# Fitting a nanobody to a nuclear transport factor 2 family protein

The surface this nanobody covers is built from strands, loops and a stretch of helix, with aromatic side chains lying among charged and polar ones. It belongs to a nuclear transport factor 2 family protein from an unclassified Colwellia.

Target sequence: MAIYTPNAHVMSGDKKITSDNLAIKKYWTPNKESQWQLISYTVISEELIIEGNMASDIGYYTGDSQYQEGRKREFNGAYVIVWRKIDGVWLIHLDMWNSSK

Starting nanobody: QVQLVESGGGLVQPGGRLRLSCAASGFGFEVLSMQWYRQSPGTERELVAAIDDEDGSTDYGDSVKGRFTISRDNAKTTVYLEMNSLKPEDTATYYCSAETPFKNYWGRGTQVTVSS

The predicted pose of the binder on its target:
């Protein structure tokens, strides 16, 4: 949450734009009913364009999640992040991603 | 929008059978597994069954193992829970859930009541 602008937007592929700060925080809050745990997460930027107080960042992510103590599953996709610099700090203003599958 | 809509709940006698369905739509992203949970008043929500979206592997809560079966159709648009040999302790609201790498999605639930 501290990494998002006050008026940020999250688009997670559920065909909904989440713009309320409390809703964005809830989106990233771990759910205790989750059966999968994230083991690794890697981001590789393909293009970063910086213009003044804004930046466009596109790239790919890959990660591994594990079902309880058992099997692992690789997941991956592409992202677009629009950054804004506010008071000298770069914050995420728009955070969008699509899975490969 | 992501929608998970459960159906098939109802009132049934002990020893009876029910089949729950969960219609899933609006996914534009990877799902790791589909799951059924249940919750009785005053208790925490508990996992009933899970089915892996990739290889179809299943997992069951201890109290339902051997009595319940999770499955899905070939188009992966509907997830089922076949419930056999129902007991009063199976009375609960049953929720369909989709787990992704980033978030769990939940339906509104369907009531199952097992009573004489």
């Amino acid at each position: 949450m501290a990494i998002y602008t006050p008026n940020a937007h999250v688009m997670s592929g559920d065909k909904k734009i989440t713009s309320d700060n409390l809703a964005i925080k809830k989106y990233w809050t771990p759910n205790k009913e989750s059966q999968w745990q994230l083991i690794s997460y890697t981001v590789i930027s393909e293009e970063l364009i910086i213009e003044g107080n804004m930046a466009s960042d596109i790239g790919y992510y890959t990660g591994d999640s594990q079902y309880q103590e058992g099997r692992k599953r690789e997941f991956n996709g592409a992202y677009v992040i629009v950054w804004r610099k506010i008071d000298g700090v770069w914050l995420i203003h728009l955070d969008m991603w699509n899975s490969s599958k | 929008q992501v929608q998970l809509v459960e159906s098939g709940g109802g009132l049934v006698q002990p020893g009876g059978r029910l089949r729950l369905s969960c219609a899933a739509s609006g996914f534009g992203f990877e799902v790791l597994s589909m799951q059924w949970y249940r919750q009785s008043p005053g208790t925490e929500r508990e996992l009933v069954a899970a089915i892996d979206d990739e290889d179809g592997s299943t997992d069951y809560g201890d109290s339902v193992k051997g009595r319940f079966t999770i499955s899905r159709d070939n188009a992966k648009t509907t997830v089922y829970l076949e419930m056999n040999s129902l007991k009063p302790e199976d009375t609960a609201t049953y929720y369909c859930s989709a787990e992704t790498p980033f978030k769990n999605y939940w339906g509104r639930g369907t009531q199952v009541t097992v009573s004489s």

All structures and effects here come from computational prediction, and real binding may differ. Numbering is sequential along each chain, and residues belong to the nanobody unless marked as the target's. Each variant is made from, and compared with, the best design so far, called the parent.

## 1. L32I

L32I is predicted to reduce binding sharply. In CDR1, Leu32 rests against target Trp36 and Arg73, and its backbone hydrogen-bonds to that arginine. The isoleucine variant cannot be placed reliably, so no new contacts explain the loss. The parent stays.

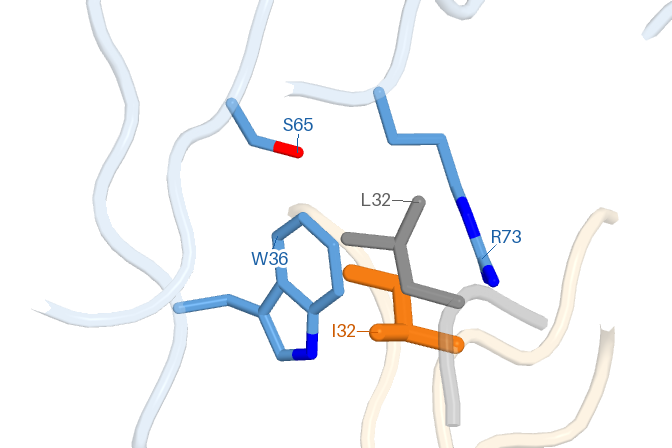
L32I beside target Trp36, Ser65 and Arg73, with the old side chain gray, the new one orange and target residues blue. Dashes in these pictures mark polar contacts in a single prediction; the text follows the consensus of the predictions, so the two can differ.

## 2. G26A+F29N

Compared with the parent, the binder carrying G26A+F29N shows a predicted gain in affinity. In CDR1, Ala26 remains peripheral, while Asn29 gives up phenylalanine's packing on target Gly13 and Asp14. Elsewhere, Asn104 meets target Asn31, but Glu30 loses its salt bridge to target Arg73. These contacts do not readily explain the gain. Both substitutions are carried forward.

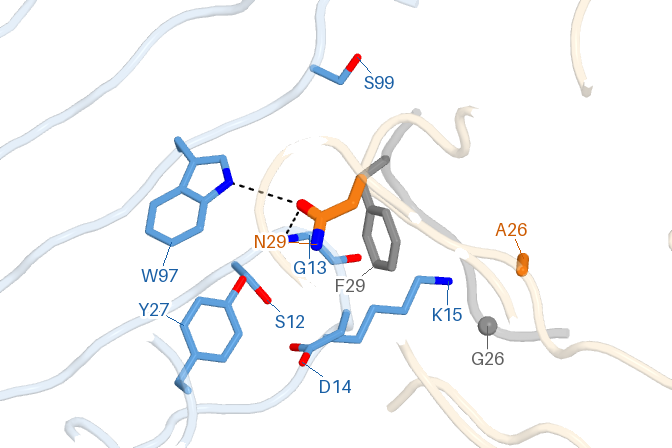
G26A+F29N with target Gly13, Asp14, Lys15 and Ser99.

## 3. S57H

For S57H, computed binding is essentially unaltered. Ser57 in CDR2 only grazes target Arg71, whereas histidine packs against it and forms a hydrogen bond. Asp52 loses its own packing on that arginine, perhaps offsetting the benefit. Serine stays.

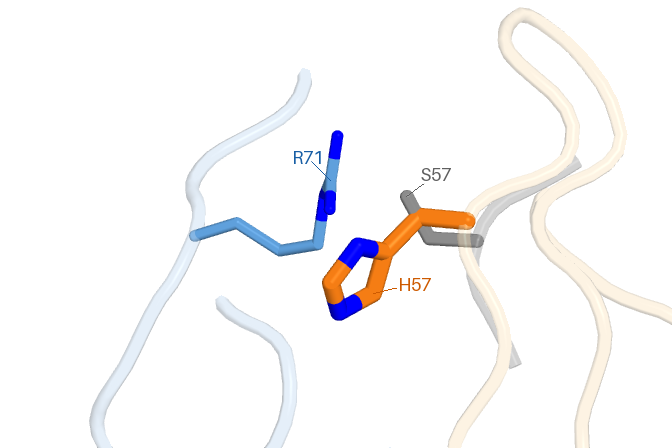
S57H beside target Arg71.

## 4. L32F+F102I

The expected effect of L32F+F102I is to reduce binding. Phe32 adds contacts with target Ser65 and Phe75. In CDR3, Ile102 reaches target Tyr27 and Trp28 but abandons target Tyr41, Tyr61 and Phe75. Losing a ring among these aromatics may be costly, though neither substitution is isolated. Neither is kept.

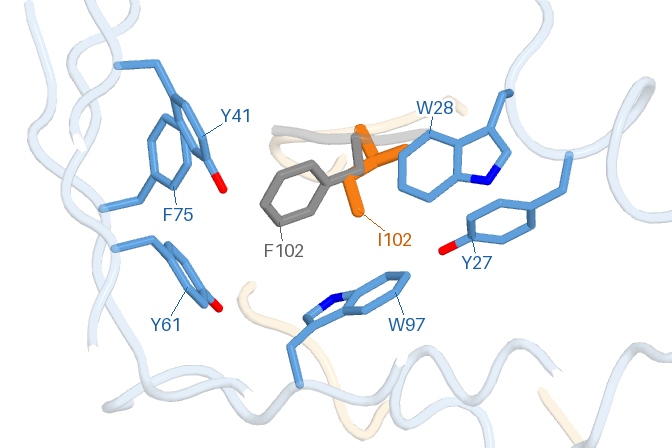
F102I among target Tyr27, Trp28, Tyr41, Tyr61, Phe75 and Trp97.

## 5. L32I

Against a parent that now has Ala26 and Asn29, the binder carrying L32I shows a large predicted loss of affinity. Leucine's packing on target Trp36 and Arg73 again gives way to an uncertain placement of the nanobody. Leucine stays.

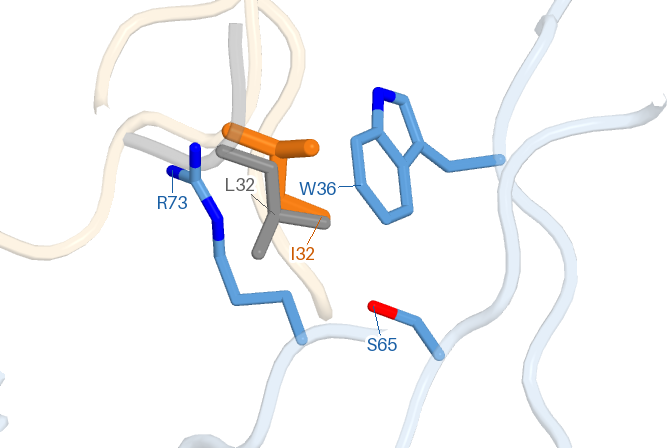
L32I with target Trp36, Ser65 and Arg73.

## 6. N29W

With N29W, computed binding is about the same. Asn29 scarcely reaches target Ser99, while tryptophan lies against target Asp14. A small charged side chain presumably offers an indole little hydrophobic surface. The parent stays.

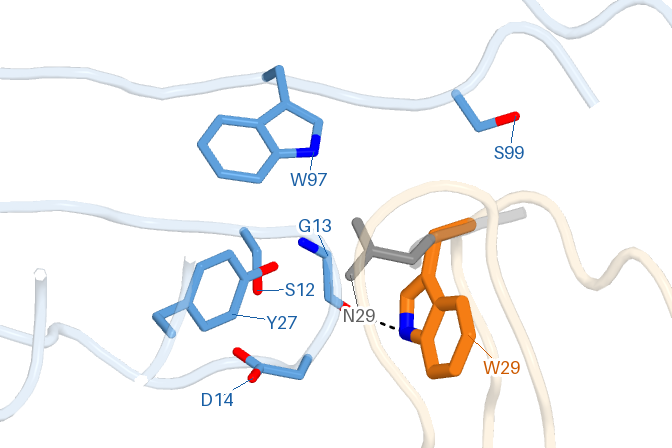
N29W near target Asp14 and Ser99.

## 7. E54D+F102K

E54D+F102K is expected to reduce binding greatly. In the parent, Glu54 of CDR2 pairs with target Arg73 and Phe102 sits among target aromatics; the variant has no dependable bound structure. Burying lysine's charge, shortening the acid, or both could be responsible. Both are discarded.

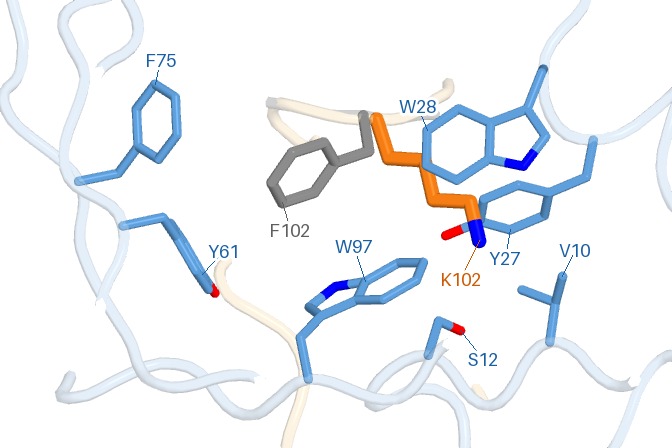
F102K, laid onto the earlier design's pose, among target Tyr61, Phe75 and Trp97.

## 8. D59G+Y105H

Relative to the parent, D59G+Y105H brings a large loss of modelled affinity. Asp59 in CDR2 hydrogen-bonds to target Tyr67 and Gln68, and Tyr105 in CDR3 to target Asp14. Glycine has no side chain and histidine is shorter than tyrosine, but without a credible complex the cause remains open. Neither is kept.

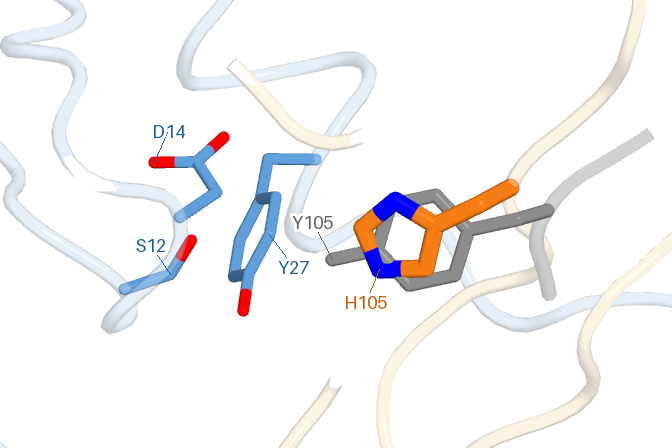
Y105H near target Ser12, Asp14 and Tyr27.

## 9. S57I+P101I

For S57I+P101I, computed binding is weaker. Ile57 settles against target Arg71, and Ile101 in CDR3 touches target Phe75 as proline does. However, Ser33 loses its packing on target Trp36, and Ala50 on target Tyr67, suggesting that the added bulk shifts the fit. The parent stays.

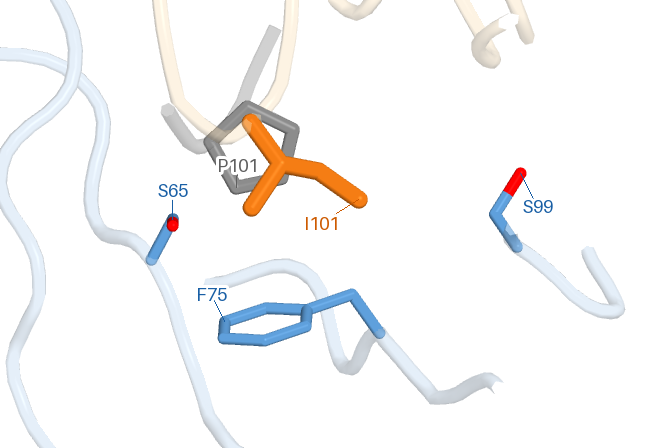
P101I with target Ser65, Phe75 and Ser99.

## 10. N104H

N104H is predicted to boost binding. This CDR3 histidine preserves asparagine's contact with target Asn31 and hydrogen bond to target Ser34, and also packs against that serine. The ring plausibly adds surface while filling the same polar role. Farther away, Asn29 gains a hydrogen bond to the backbone of target Ser12. His104 is carried forward.

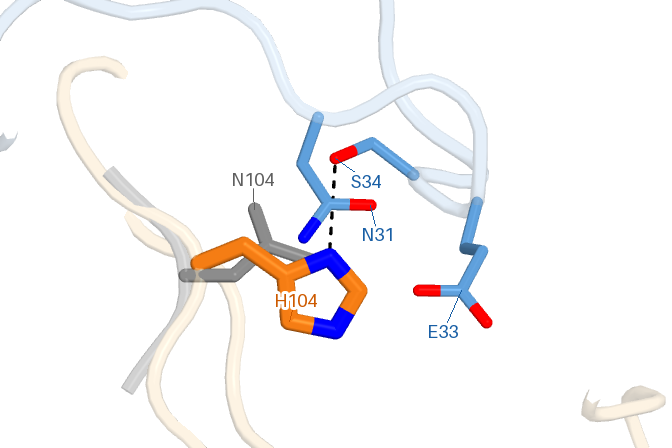
N104H beside target Asn31, Glu33 and Ser34.

## 11. A50T+E99A

Compared with the new parent, the binder carrying A50T+E99A shows a steep predicted loss of affinity. Glu99 in CDR3 hydrogen-bonds to the backbone of target Gln35 and Trp36, which alanine's methyl cannot do. That loss is a likely, though not isolated, cause, despite a new hydrogen bond from Thr50 in CDR2 to target Gln35. Both are dropped.

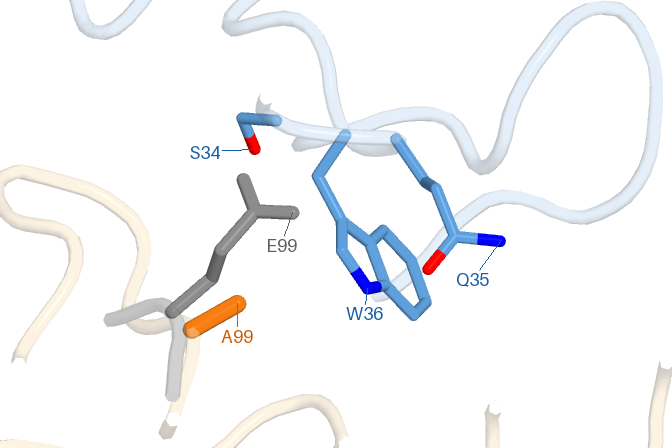
E99A with target Ser34, Gln35 and Trp36.

## 12. E30Y+K103W

E30Y+K103W gives weaker computed binding. Tyr30 in CDR1 adds packing on target Phe75, and Trp103 in CDR3 extends lysine's contact with target Tyr27 to target Val10 and Trp97. His104 stops packing on target Ser34, but the contacts offer no clear explanation. The parent stays.

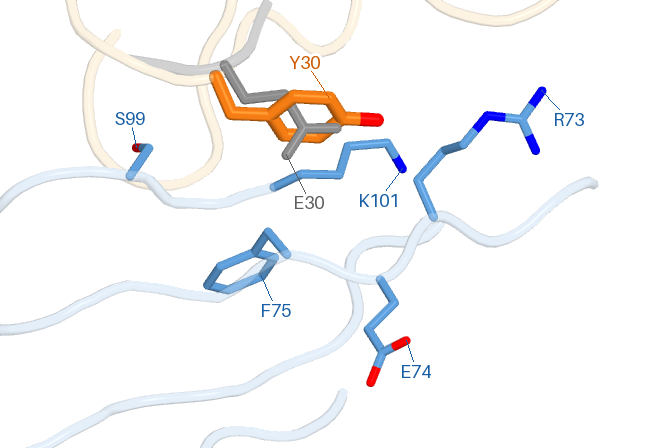
E30Y near target Phe75, Ser99 and Lys101.

## 13. F102Y+Y105F

The modelled effect of F102Y+Y105F is to reduce binding. Tyr102 hydrogen-bonds to target Tyr61 but loses target Tyr27 and Trp28. Phe105, lacking a hydroxyl, trades a hydrogen bond to target Asp14 for simple packing. Either change could account for the decline, and neither is kept.

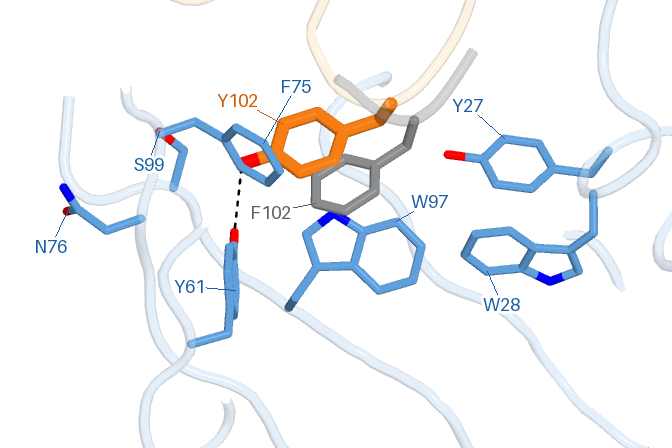
F102Y among target Tyr27, Trp28, Tyr61, Phe75 and Trp97.

## 14. F27Q+S57G

Against the parent, the binder carrying F27Q+S57G shows a predicted loss of affinity. Position 27 in CDR1 only brushes target Gly13 before and after, and Gly57 loses a faint contact with target Arg71. The effect may be indirect, through loop shape, since Gly28 loses its backbone hydrogen bond with target Gly13. The parent stays.

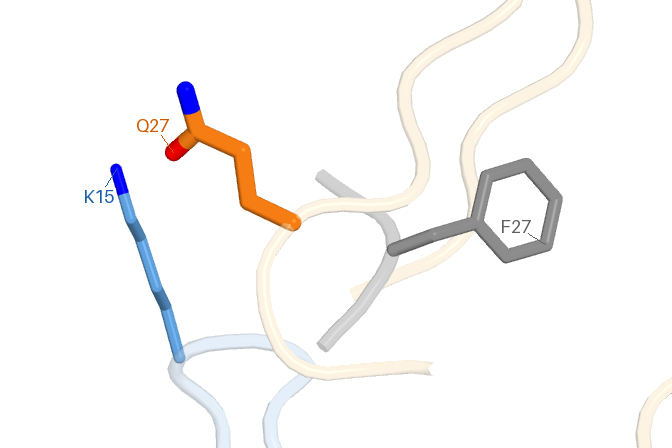
F27Q near target Lys15, with the old binder laid onto the new pose.

## 15. A26F+L32Y

For A26F+L32Y, computed binding is much weaker. Phe26, replacing a peripheral alanine, finds no stable partner. Tyr32 keeps leucine's partners and adds target Ser65 and Phe75, but Gly28, Asn29 and Glu30 lose hydrogen bonds they make in the parent. The larger rings may distort CDR1. Both are discarded.

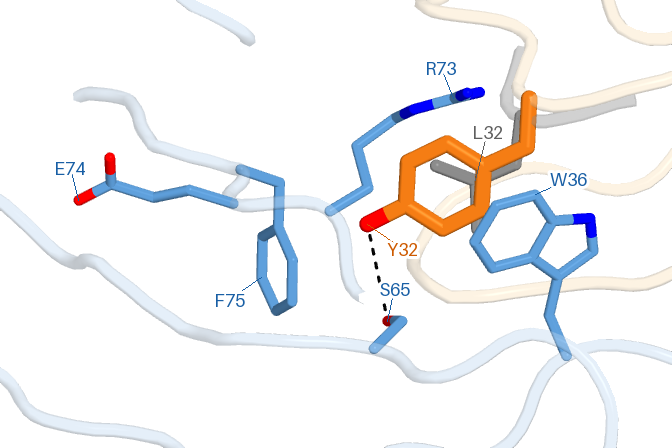
L32Y with target Trp36, Ser65, Arg73 and Phe75.

## 16. N29F+L32W

N29F+L32W is expected to reduce binding severely. Phenylalanine's ring cannot reproduce Asn29's hydrogen bonds to target Ser12 and Trp97, and tryptophan may crowd Leu32's place against target Trp36 and Arg73. With no reliable complex, both explanations are tentative. The parent stays.

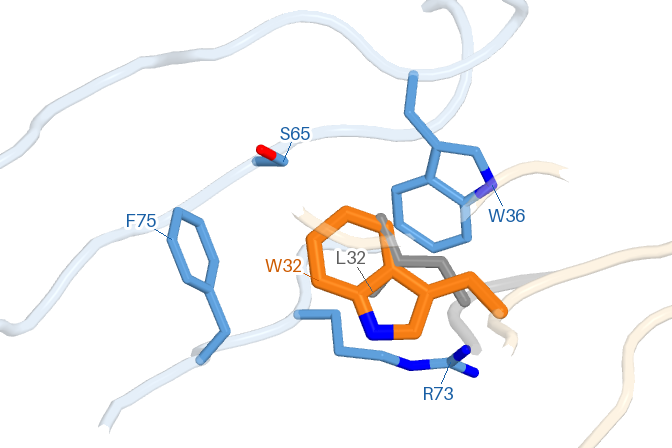
L32W beside target Trp36, Ser65, Arg73 and Phe75.

## 17. L32I+S57H

Compared with the parent, the binder carrying L32I+S57H shows a predicted gain in affinity. Ile32 keeps target Trp36 but releases target Arg73, and His57 packs on target Arg71, which serine hardly reaches. CDR1 changes partners, with Glu30 now hydrogen-bonding to target Gly13 and Trp97. Alone on earlier parents, L32I is strongly unfavorable and S57H neutral, so the gain probably depends on their pairing, on His104, or on both. The pair is kept.

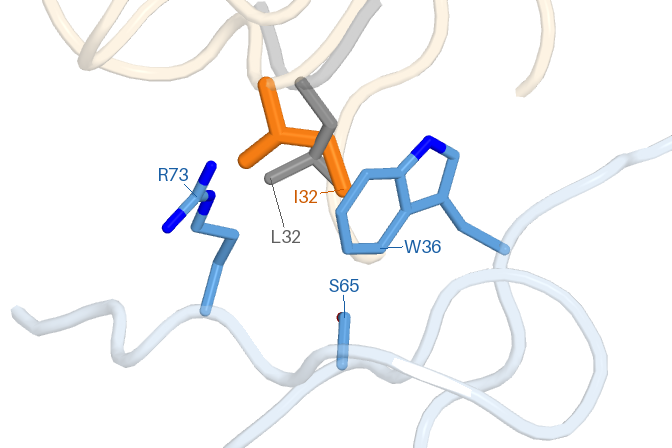
L32I near target Trp36, Ser65 and Arg73.

## The resulting design

The best design carries G26A+F29N+L32I+S57H+N104H. It is predicted to bind far better than the starting nanobody, with a confidently modelled interface.

Final sequence: QVQLVESGGGLVQPGGRLRLSCAASAFGNEVISMQWYRQSPGTERELVAAIDDEDGHTDYGDSVKGRFTISRDNAKTTVYLEMNSLKPEDTATYYCSAETPFKHYWGRGTQVTVSS

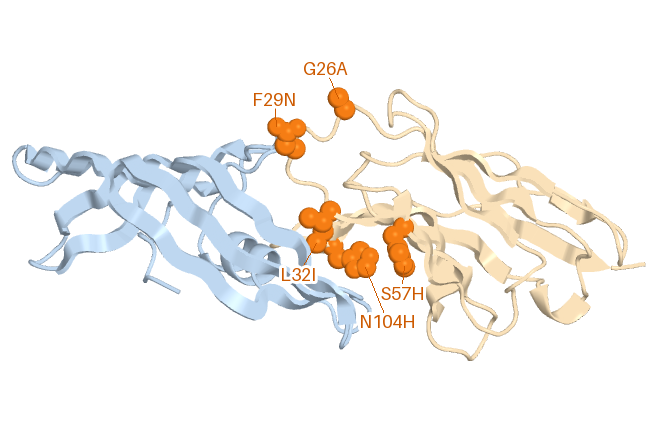
The final complex, with the target pale blue, the binder pale orange and side chains that differ from the start as orange spheres.

## What this target wants

In CDR3, the predictions favor phenylalanine at 102 amid target Trp28, Tyr41, Tyr61, Phe75 and Trp97, glutamate at 99 to hold the target backbone, and tyrosine at 105 to hydrogen-bond to target Asp14. Histidine at 104, beside target Asn31 and Ser34, is the only gain traced to a single substitution; the other preferences rest on paired changes and contacts.

In CDR2, acids at 52, 54, 55 and 59 complement target Arg71 and Arg73. In CDR1, position 32 is best served by a medium aliphatic side chain against target Trp36: leucine, or isoleucine when His57 and His104 accompany it.

The predictions disfavor variants with aromatics at 32, replacements for Phe102, or polar anchors trimmed at 59 or 99. They also caution against adding bulk simply to touch more of the target, since local gains often come with losses elsewhere.